We started from a nanobody modelled against a bacterial cyclase/dehydrase, with its CDR2 lying across a largely hydrophobic patch and its framework and CDR3 helping at the edges. The structures and binding effects described here, however plausible, were all computed rather than measured.

The target sequence: MIKVGRRCHIEGVTPEQVFATLSDPALISQILPRVQKTELLNRDDVARRARLVTYMSMGGLFGTIRCEGDLTWQDNREIVFTVRTPLPVETRWVLSQAVNGTDLQVIMGIDLAPLLGMMASFVPEKTVADMLGADLETALRGVARQARQTLTARAAA

The starting nanobody: EVQLVESGGGVVQPGRSLRLSCAASGFTLEDYAMHWVRQAPGKGLEWIGNILAEWLILYNPSLKSLVTISRDDSTNTLYLQMNSLRAEDTAIYYCARGPVPIWNPEDFDYWGKGTLVTVSS

Predicted starting complex, target first:
């Protein structure tokens, strides 16, 4: 399991505004650099869970893969997306109130063993972690941008 | 028609570096597992490594400190950078295309003709 985390501070937005961005499937493909498309299969707001499909651009031999997984959350505090097959991935977003904005952390774990079999022992874990880290940094910037745009649109309405 | 053409081989002194190229035509390199393999005189094939995706490059553990695999998608060219060359690195170097990440030369569907690297003291 390769595990990577990144964090940022987003000025001028509340955890509720950041959470609204992260929980909107229509915005996810604009935010996450590898997500081409999303499909929300079902959503249960009482149970605070949903079934979500992401079409992930993995590149090279892997092309685009369909990742169907469980989305769970705690309102304005945490969102977790978990895919079990064919590529086990967990992405956890943690939100906390800061003085002039919101602190946002993202943690991703990925298990390449089901994809690579015996070749998994040859994986250069640091290089993969660095690439995932750059993707998470791009995602954090995208979340910040979208959260500010949503605030501006609501203020104008 | 699929073709793989290696270049950059030649005679080089020990301790020097050398970069090999593999120009591909008839397919997009990015869509396949691409491998480097070498064969020393009188020896069997030795797998050097492969590139499965931009973010996933696998190496033979015995060679990983000496080599770097990369590719340039704009020129459809695969590269093998070799450093601190020794006499035992003398071999014919091949690039090969496989549909799968697993090292098994019988599963490779296209091979280059190879480029000879001679490390001479």
């Amino acid at each position: 399991m390769i595990k990577v985390g990144r964090r940022c501070h987003i000025e001028g937005v509340t955890p509720e505004q950041v959470f609204a961005t992260l929980s909107d499937p229509a915005l996810i493909s604009q935010i996450l650099p590898r997500v081409q498309k999303t499909e929300l299969l079902n959503r249960d707001d009482v149970a605070r869970r949903a079934r979500l499909v992401t079409y992930m651009s993995m590149g090279g031999l892997f092309g685009t893969i369909r990742c169907e997984g469980d989305l769970t959350w705690q309102d304005n505090r945490e969102i977790v997306f978990t895919v079990r097959t064919p590529l086990p991935v967990e992405t956890r977003w943690v939100l906390s109130q800061a003085v002039n904005g919101t602190d946002l952390q993202v943690i991703m774990g990925i298990d390449l063993a089901p994809l690579l079999g015996m070749m998994a022992s040859f994986v250069p874990e640091k290089t993969v972690a660095d690439m995932l880290g750059a993707d998470l940094e791009t995602a954090l910037r995208g979340v910040a941008r979208q959260a500010r745009q949503t605030l501006t649109a609501r203020a104008a309405a | 028609e699929v073709q793989l053409v290696e270049s950059g081989g030649g005679v080089v002194q020990p301790g020097r570096s050398l970069r090999l190229s593999c120009a591909a035509s008839g397919f997009t390199l990015e869509d396949y597992a691409m491998h480097w393999v070498r064969q020393a005189p009188g020896k069997g094939l030795e797998w050097i490594g492969n590139i499965l995706a931009e973010w996933l490059i696998l190496y033979n553990p015995s060679l990983k400190s000496l080599v770097t695999i990369s590719r340039d998608d704009s020129t459809n060219t695969l590269y093998l950078q070799m450093n601190s060359l020794r006499a035992e690195d003398t071999a014919i170097y091949y690039c090969a295309r496989g549909p799968v990440p697993i090292w098994n030369p019988e599963d490779f569907d296209y091979w280059g003709k190879g480029t000879l690297v001679t490390v001479s003291s």

Numbering ran sequentially along each chain, without an antibody scheme. In CDR2, L52 made a backbone-to-backbone hydrogen bond with target L61, while L52, A53, W55 and L56 gathered around target F62. Binder L58 joined framework residues W47 and P61 against target F122, and P101 of CDR3 rested on target L61. Each trial was compared with the best design so far, the parent.

The first trial combined D31H, A33E and W55F, and was predicted to reduce affinity sharply. In CDR1, D31 had grazed target G60 and L61, and A33 had grazed that same leucine. W55 had hydrogen-bonded to the backbone of target M58 and lain against target M58, F62, L112 and M131. The variant could not be placed reliably, and the loss could not be assigned to any one substitution.

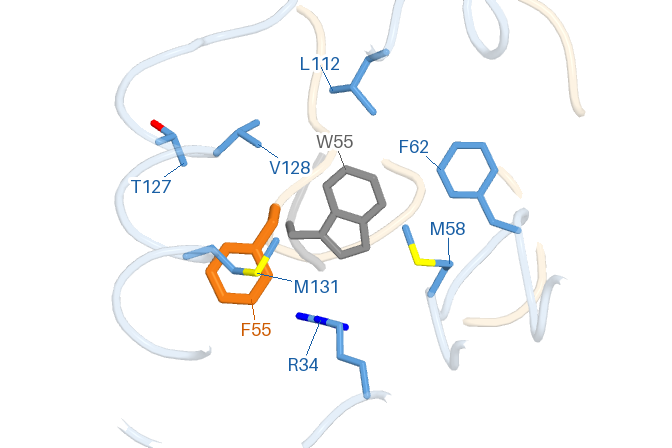
W55F laid onto the parent's pose near target M58, F62, L112 and M131, with the old side chain gray, the new one orange and target residues blue. Only one of the repeated predictions is pictured each time, with dashes for its possible hydrogen bonds; the text follows the consensus of the predictions, so the two can differ.

Predicted binding after W55G alone was far weaker, and no dependable pose emerged. Glycine removed the whole indole, presumably giving up both the hydrogen bond to target M58 and the broad cover over the surrounding nonpolar side chains.

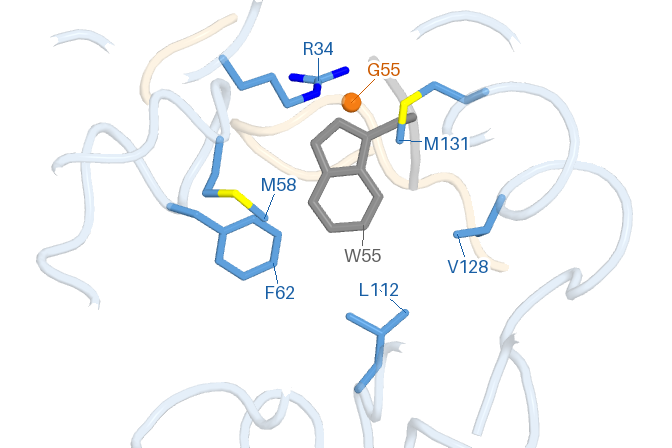
W55G overlaid on the parent's pose, with target M58, F62, L112 and M131.

The P101W variant was expected to bind much less tightly than the parent. The compact CDR3 proline had sat against target L61, whereas the tryptophan version found no convincing placement. The large ring may have lacked room, or the loop may have needed proline's rigidity.

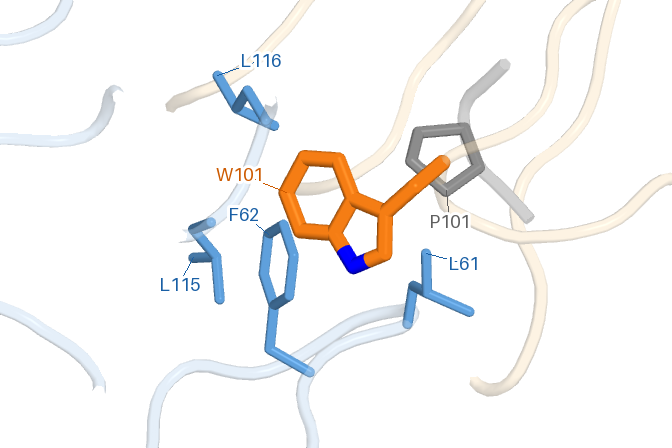
P101W on the parent's pose, beside target L61, F62, L115 and L116.

With A53S, modelled binding worsened. The alanine in CDR2 had pressed against target F62, and with serine the pose became uncertain. A hydroxyl is costly to strip of water, and a phenyl ring probably offered little in return.

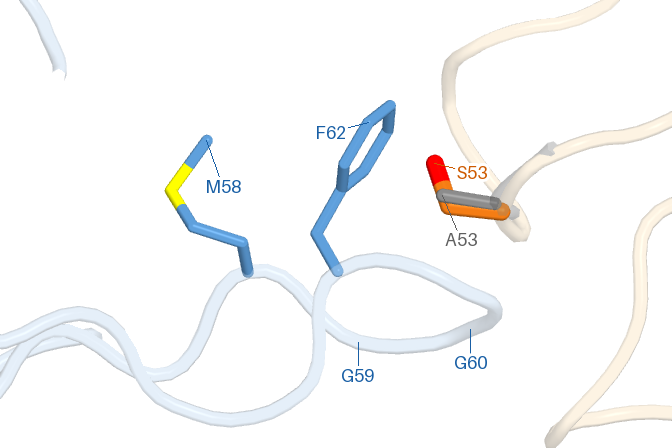
A53S beside target M58, G59, G60 and F62.

The computed outcome of I102T was an improvement in target engagement. This CDR3 isoleucine had made no consistent contact, and the smaller, more polar threonine only brushed target M119, too little to explain the gain. I102T was carried forward.

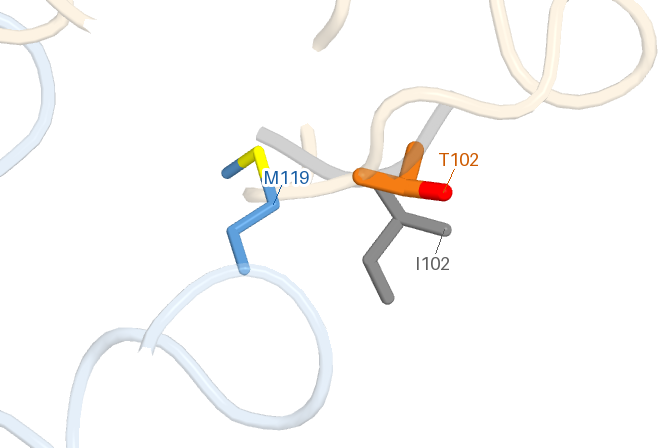
I102T with target M119.

The complex bearing G98S was predicted to be far tighter than that of its parent. Both glycine and serine at this CDR3 position only skimmed target L61, although binder L56 gained packing against target V123. Serine allows fewer backbone shapes than glycine, so it may have steadied the loop. This variant became the parent.

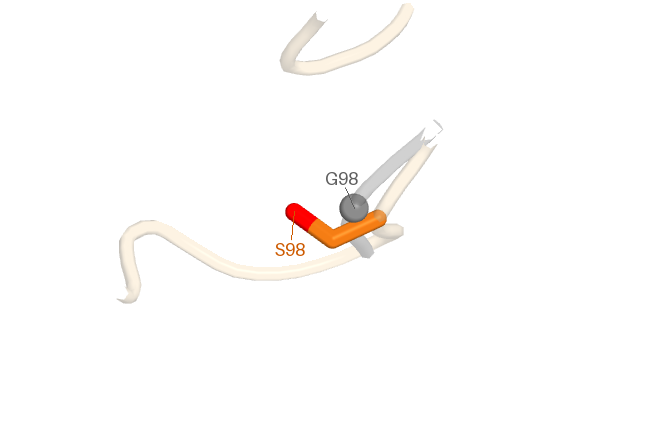
G98S, with no target residue near enough to be drawn.

Together, D31K, I57T and P99I were predicted to enhance affinity. Before and after, each position made only glancing contact: 31 in CDR1 with target G60 and L61, 57 in CDR2 with target P124, and 99 in CDR3 with target L61. Elsewhere, binder E30 gained a hydrogen bond to the backbone of target G60, A53 settled against target F62 as in the starting design, and P101 reached target L116, while L56 let go of target V123. The benefit may therefore have been indirect, and no single substitution could be credited. All three were kept.

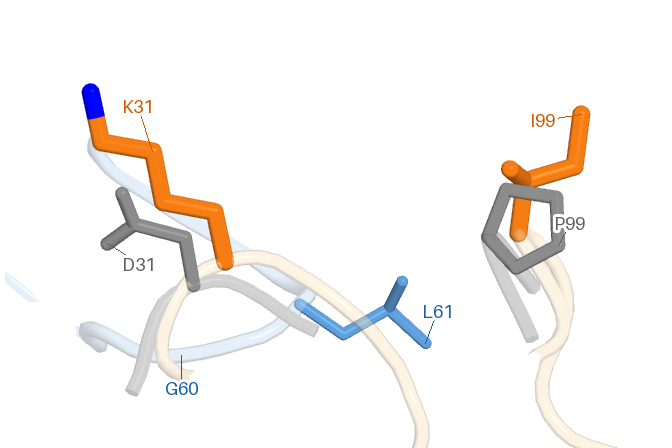
D31K and P99I with target G60 and L61.

After A33W, computed binding was much weaker. Where the CDR1 alanine had hardly reached target L61, tryptophan lay against target L61 and L116. Binder E30 also gained packing on target G60 and a backbone hydrogen bond with target L61. But binder L56 lost target L116, and P101 lost target L61. The tryptophan seemed to have displaced contacts worth more than those it brought.

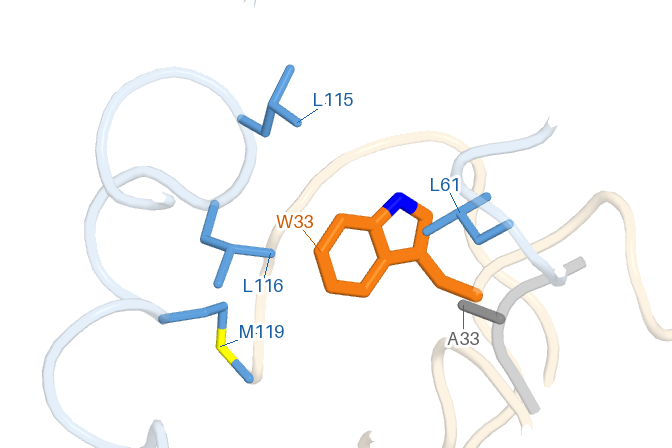
A33W among target L61, L115, L116 and M119.

The A53L variant was expected to bind less tightly than the parent. Leucine kept the contact with target F62 and added target G59, but its neighbours suffered. L52 lost its backbone hydrogen bond with target L61 and its packing on target F62, and W55 lost its bond to target M58. The extra bulk probably wedged CDR2 away from the target's backbone.

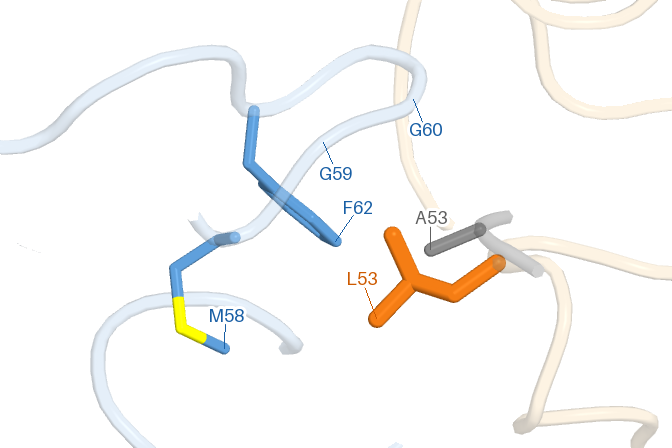
A53L next to target M58, G59, G60 and F62.

Predicted binding with L56P worsened greatly. This CDR2 leucine had bridged target F62 in a strand and target L116 in a helix, and the variant had no trustworthy pose. Proline has a shorter reach and restricts the backbone, and either could have been responsible.

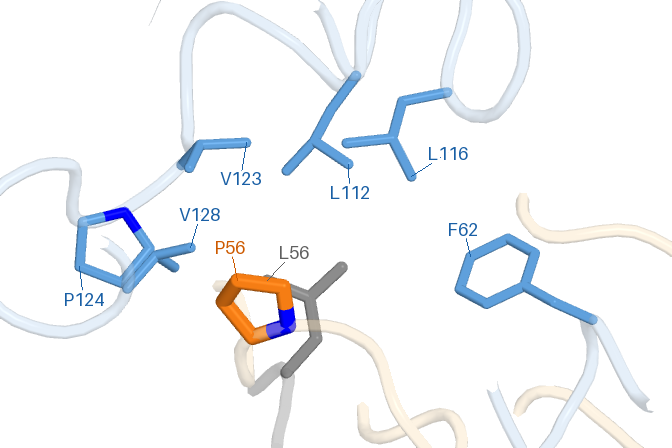
L56P superimposed on the parent's pose, with target F62, L112, L116 and V123.

For W55Y, the modelled outcome was a large loss of engagement. Tyrosine is aromatic and can donate a hydrogen bond, yet no reliable pose remained. Spanning target F62, L112 and M131 while bonding to the backbone of target M58 apparently called for the size and geometry of an indole.

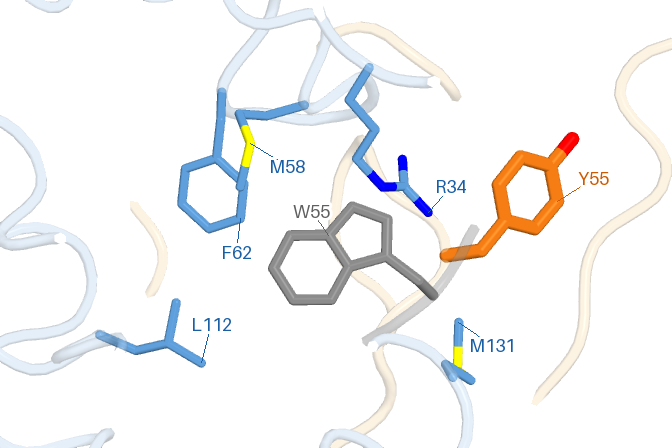
W55Y on the parent's pose, among target R34, M58, F62, L112 and M131.

The complex carrying P101N was predicted to be far looser than the parent's. Proline by now lay against both target L61 and L116, and the asparagine variant could not be positioned with confidence. A polar amide is a poor partner for leucines, and taken with P101W, this suggested a need for something compact, nonpolar and rigid.

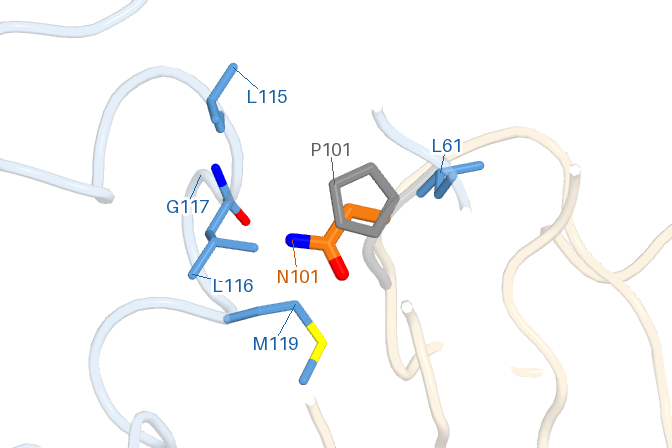
P101N laid onto the parent's pose near target L61, L115 and L116.

A53G was predicted to reduce affinity greatly. It removed the methyl group that had met target F62, and left the binding mode unresolved. Added backbone freedom may also have mattered. With serine and leucine both unfavourable too, the site appeared to suit a small hydrophobic side chain.

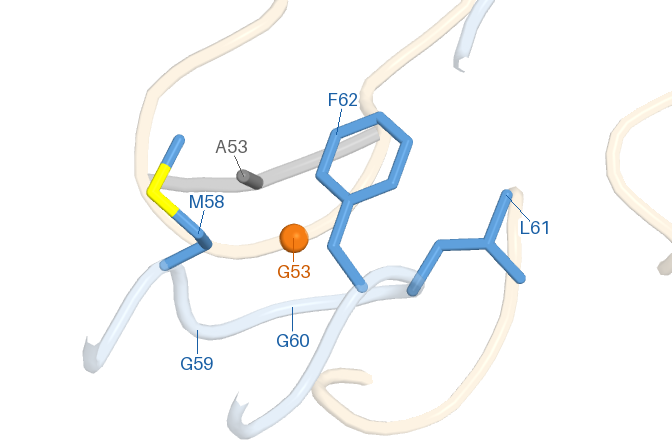
A53G overlaid on the parent's pose, alongside target M58 through F62.

Modelled binding after W103P was about the same. In the parent, this CDR3 tryptophan had covered target M118, M119 and F122, and proline kept only the methionines. Reaching target F122 from here thus seemed dispensable, but with no clear gain, W103 stayed.

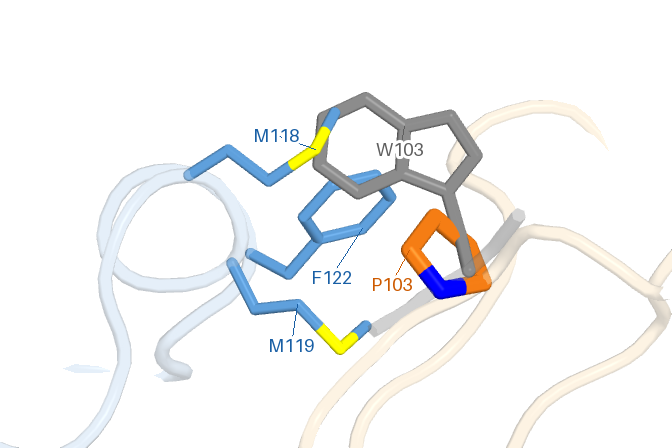
W103P with target M118, M119 and F122.

The L58W variant was expected to bind far less tightly than the parent. The CDR2 leucine had nestled among target M119, F122 and V123, and tryptophan yielded no credible pose. Both residues are hydrophobic, so size or shape was the likelier problem.

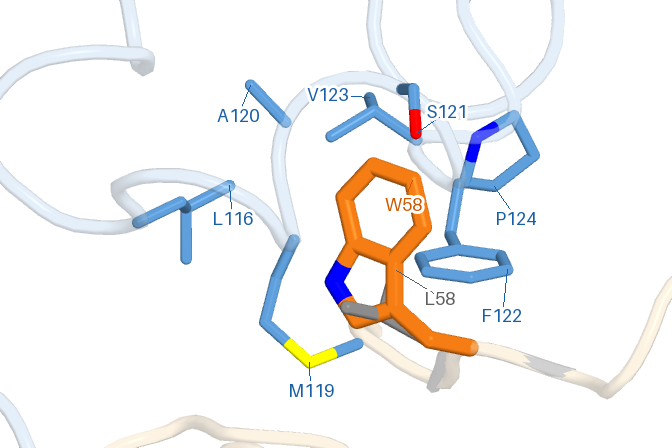
L58W on the parent's pose, beside target M119, F122 and V123.

With K31F, A53L and T102Y together, computed binding worsened sharply. K31 had lightly touched target G60 and L61, A53 had leaned on target F62, and T102 had brushed target M119. The new pose was too uncertain to interpret. A53L had already been unfavourable alone, but the shares of the two aromatic substitutions in this larger loss could not be separated.

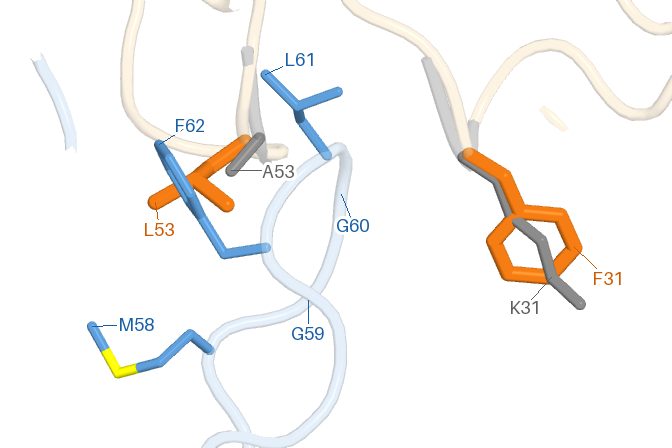
K31F and A53L superimposed on the parent's pose, with target M58 through F62.

The best design overall came from the seventh trial and carried D31K, I57T, G98S, P99I and I102T. It was predicted to bind far better than the start, with a confidently modelled interface.

Its sequence: EVQLVESGGGVVQPGRSLRLSCAASGFTLEKYAMHWVRQAPGKGLEWIGNILAEWLTLYNPSLKSLVTISRDDSTNTLYLQMNSLRAEDTAIYYCARSIVPTWNPEDFDYWGKGTLVTVSS

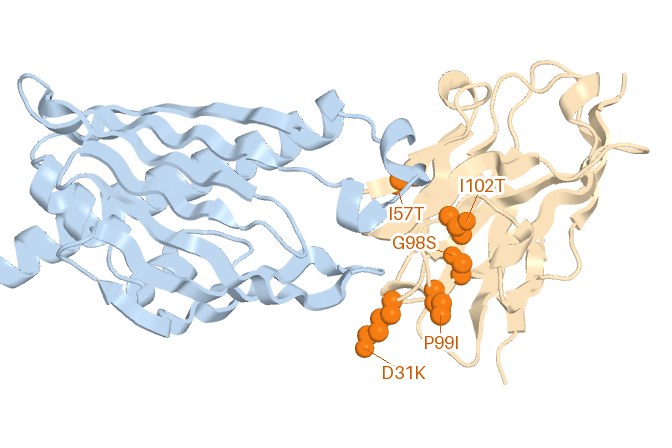
The whole final complex, with the target pale blue, the binder pale orange and side chains that differ from the start as orange spheres.

What the predictions favoured against this target was closely fitted hydrophobic packing, supported by hydrogen bonds to the target's backbone from binder E30, L52 and W55. CDR2 carried most of the interface: leucine at 52, a small alanine at 53, tryptophan at 55 and leucine at 56 surrounded target F62, while leucine at 58 met target F122 alongside framework W47 and P61. In CDR3, proline suited 101, and either tryptophan or proline served at 103. Away from the close packing, the models preferred serine at 98, threonine at 102 and, as a group, K31, T57 and I99. They argued against extra bulk at binder positions 33, 53, 58 and 101, polar side chains at 53 and 101, glycine at 53, proline at 56, and smaller substitutes for W55.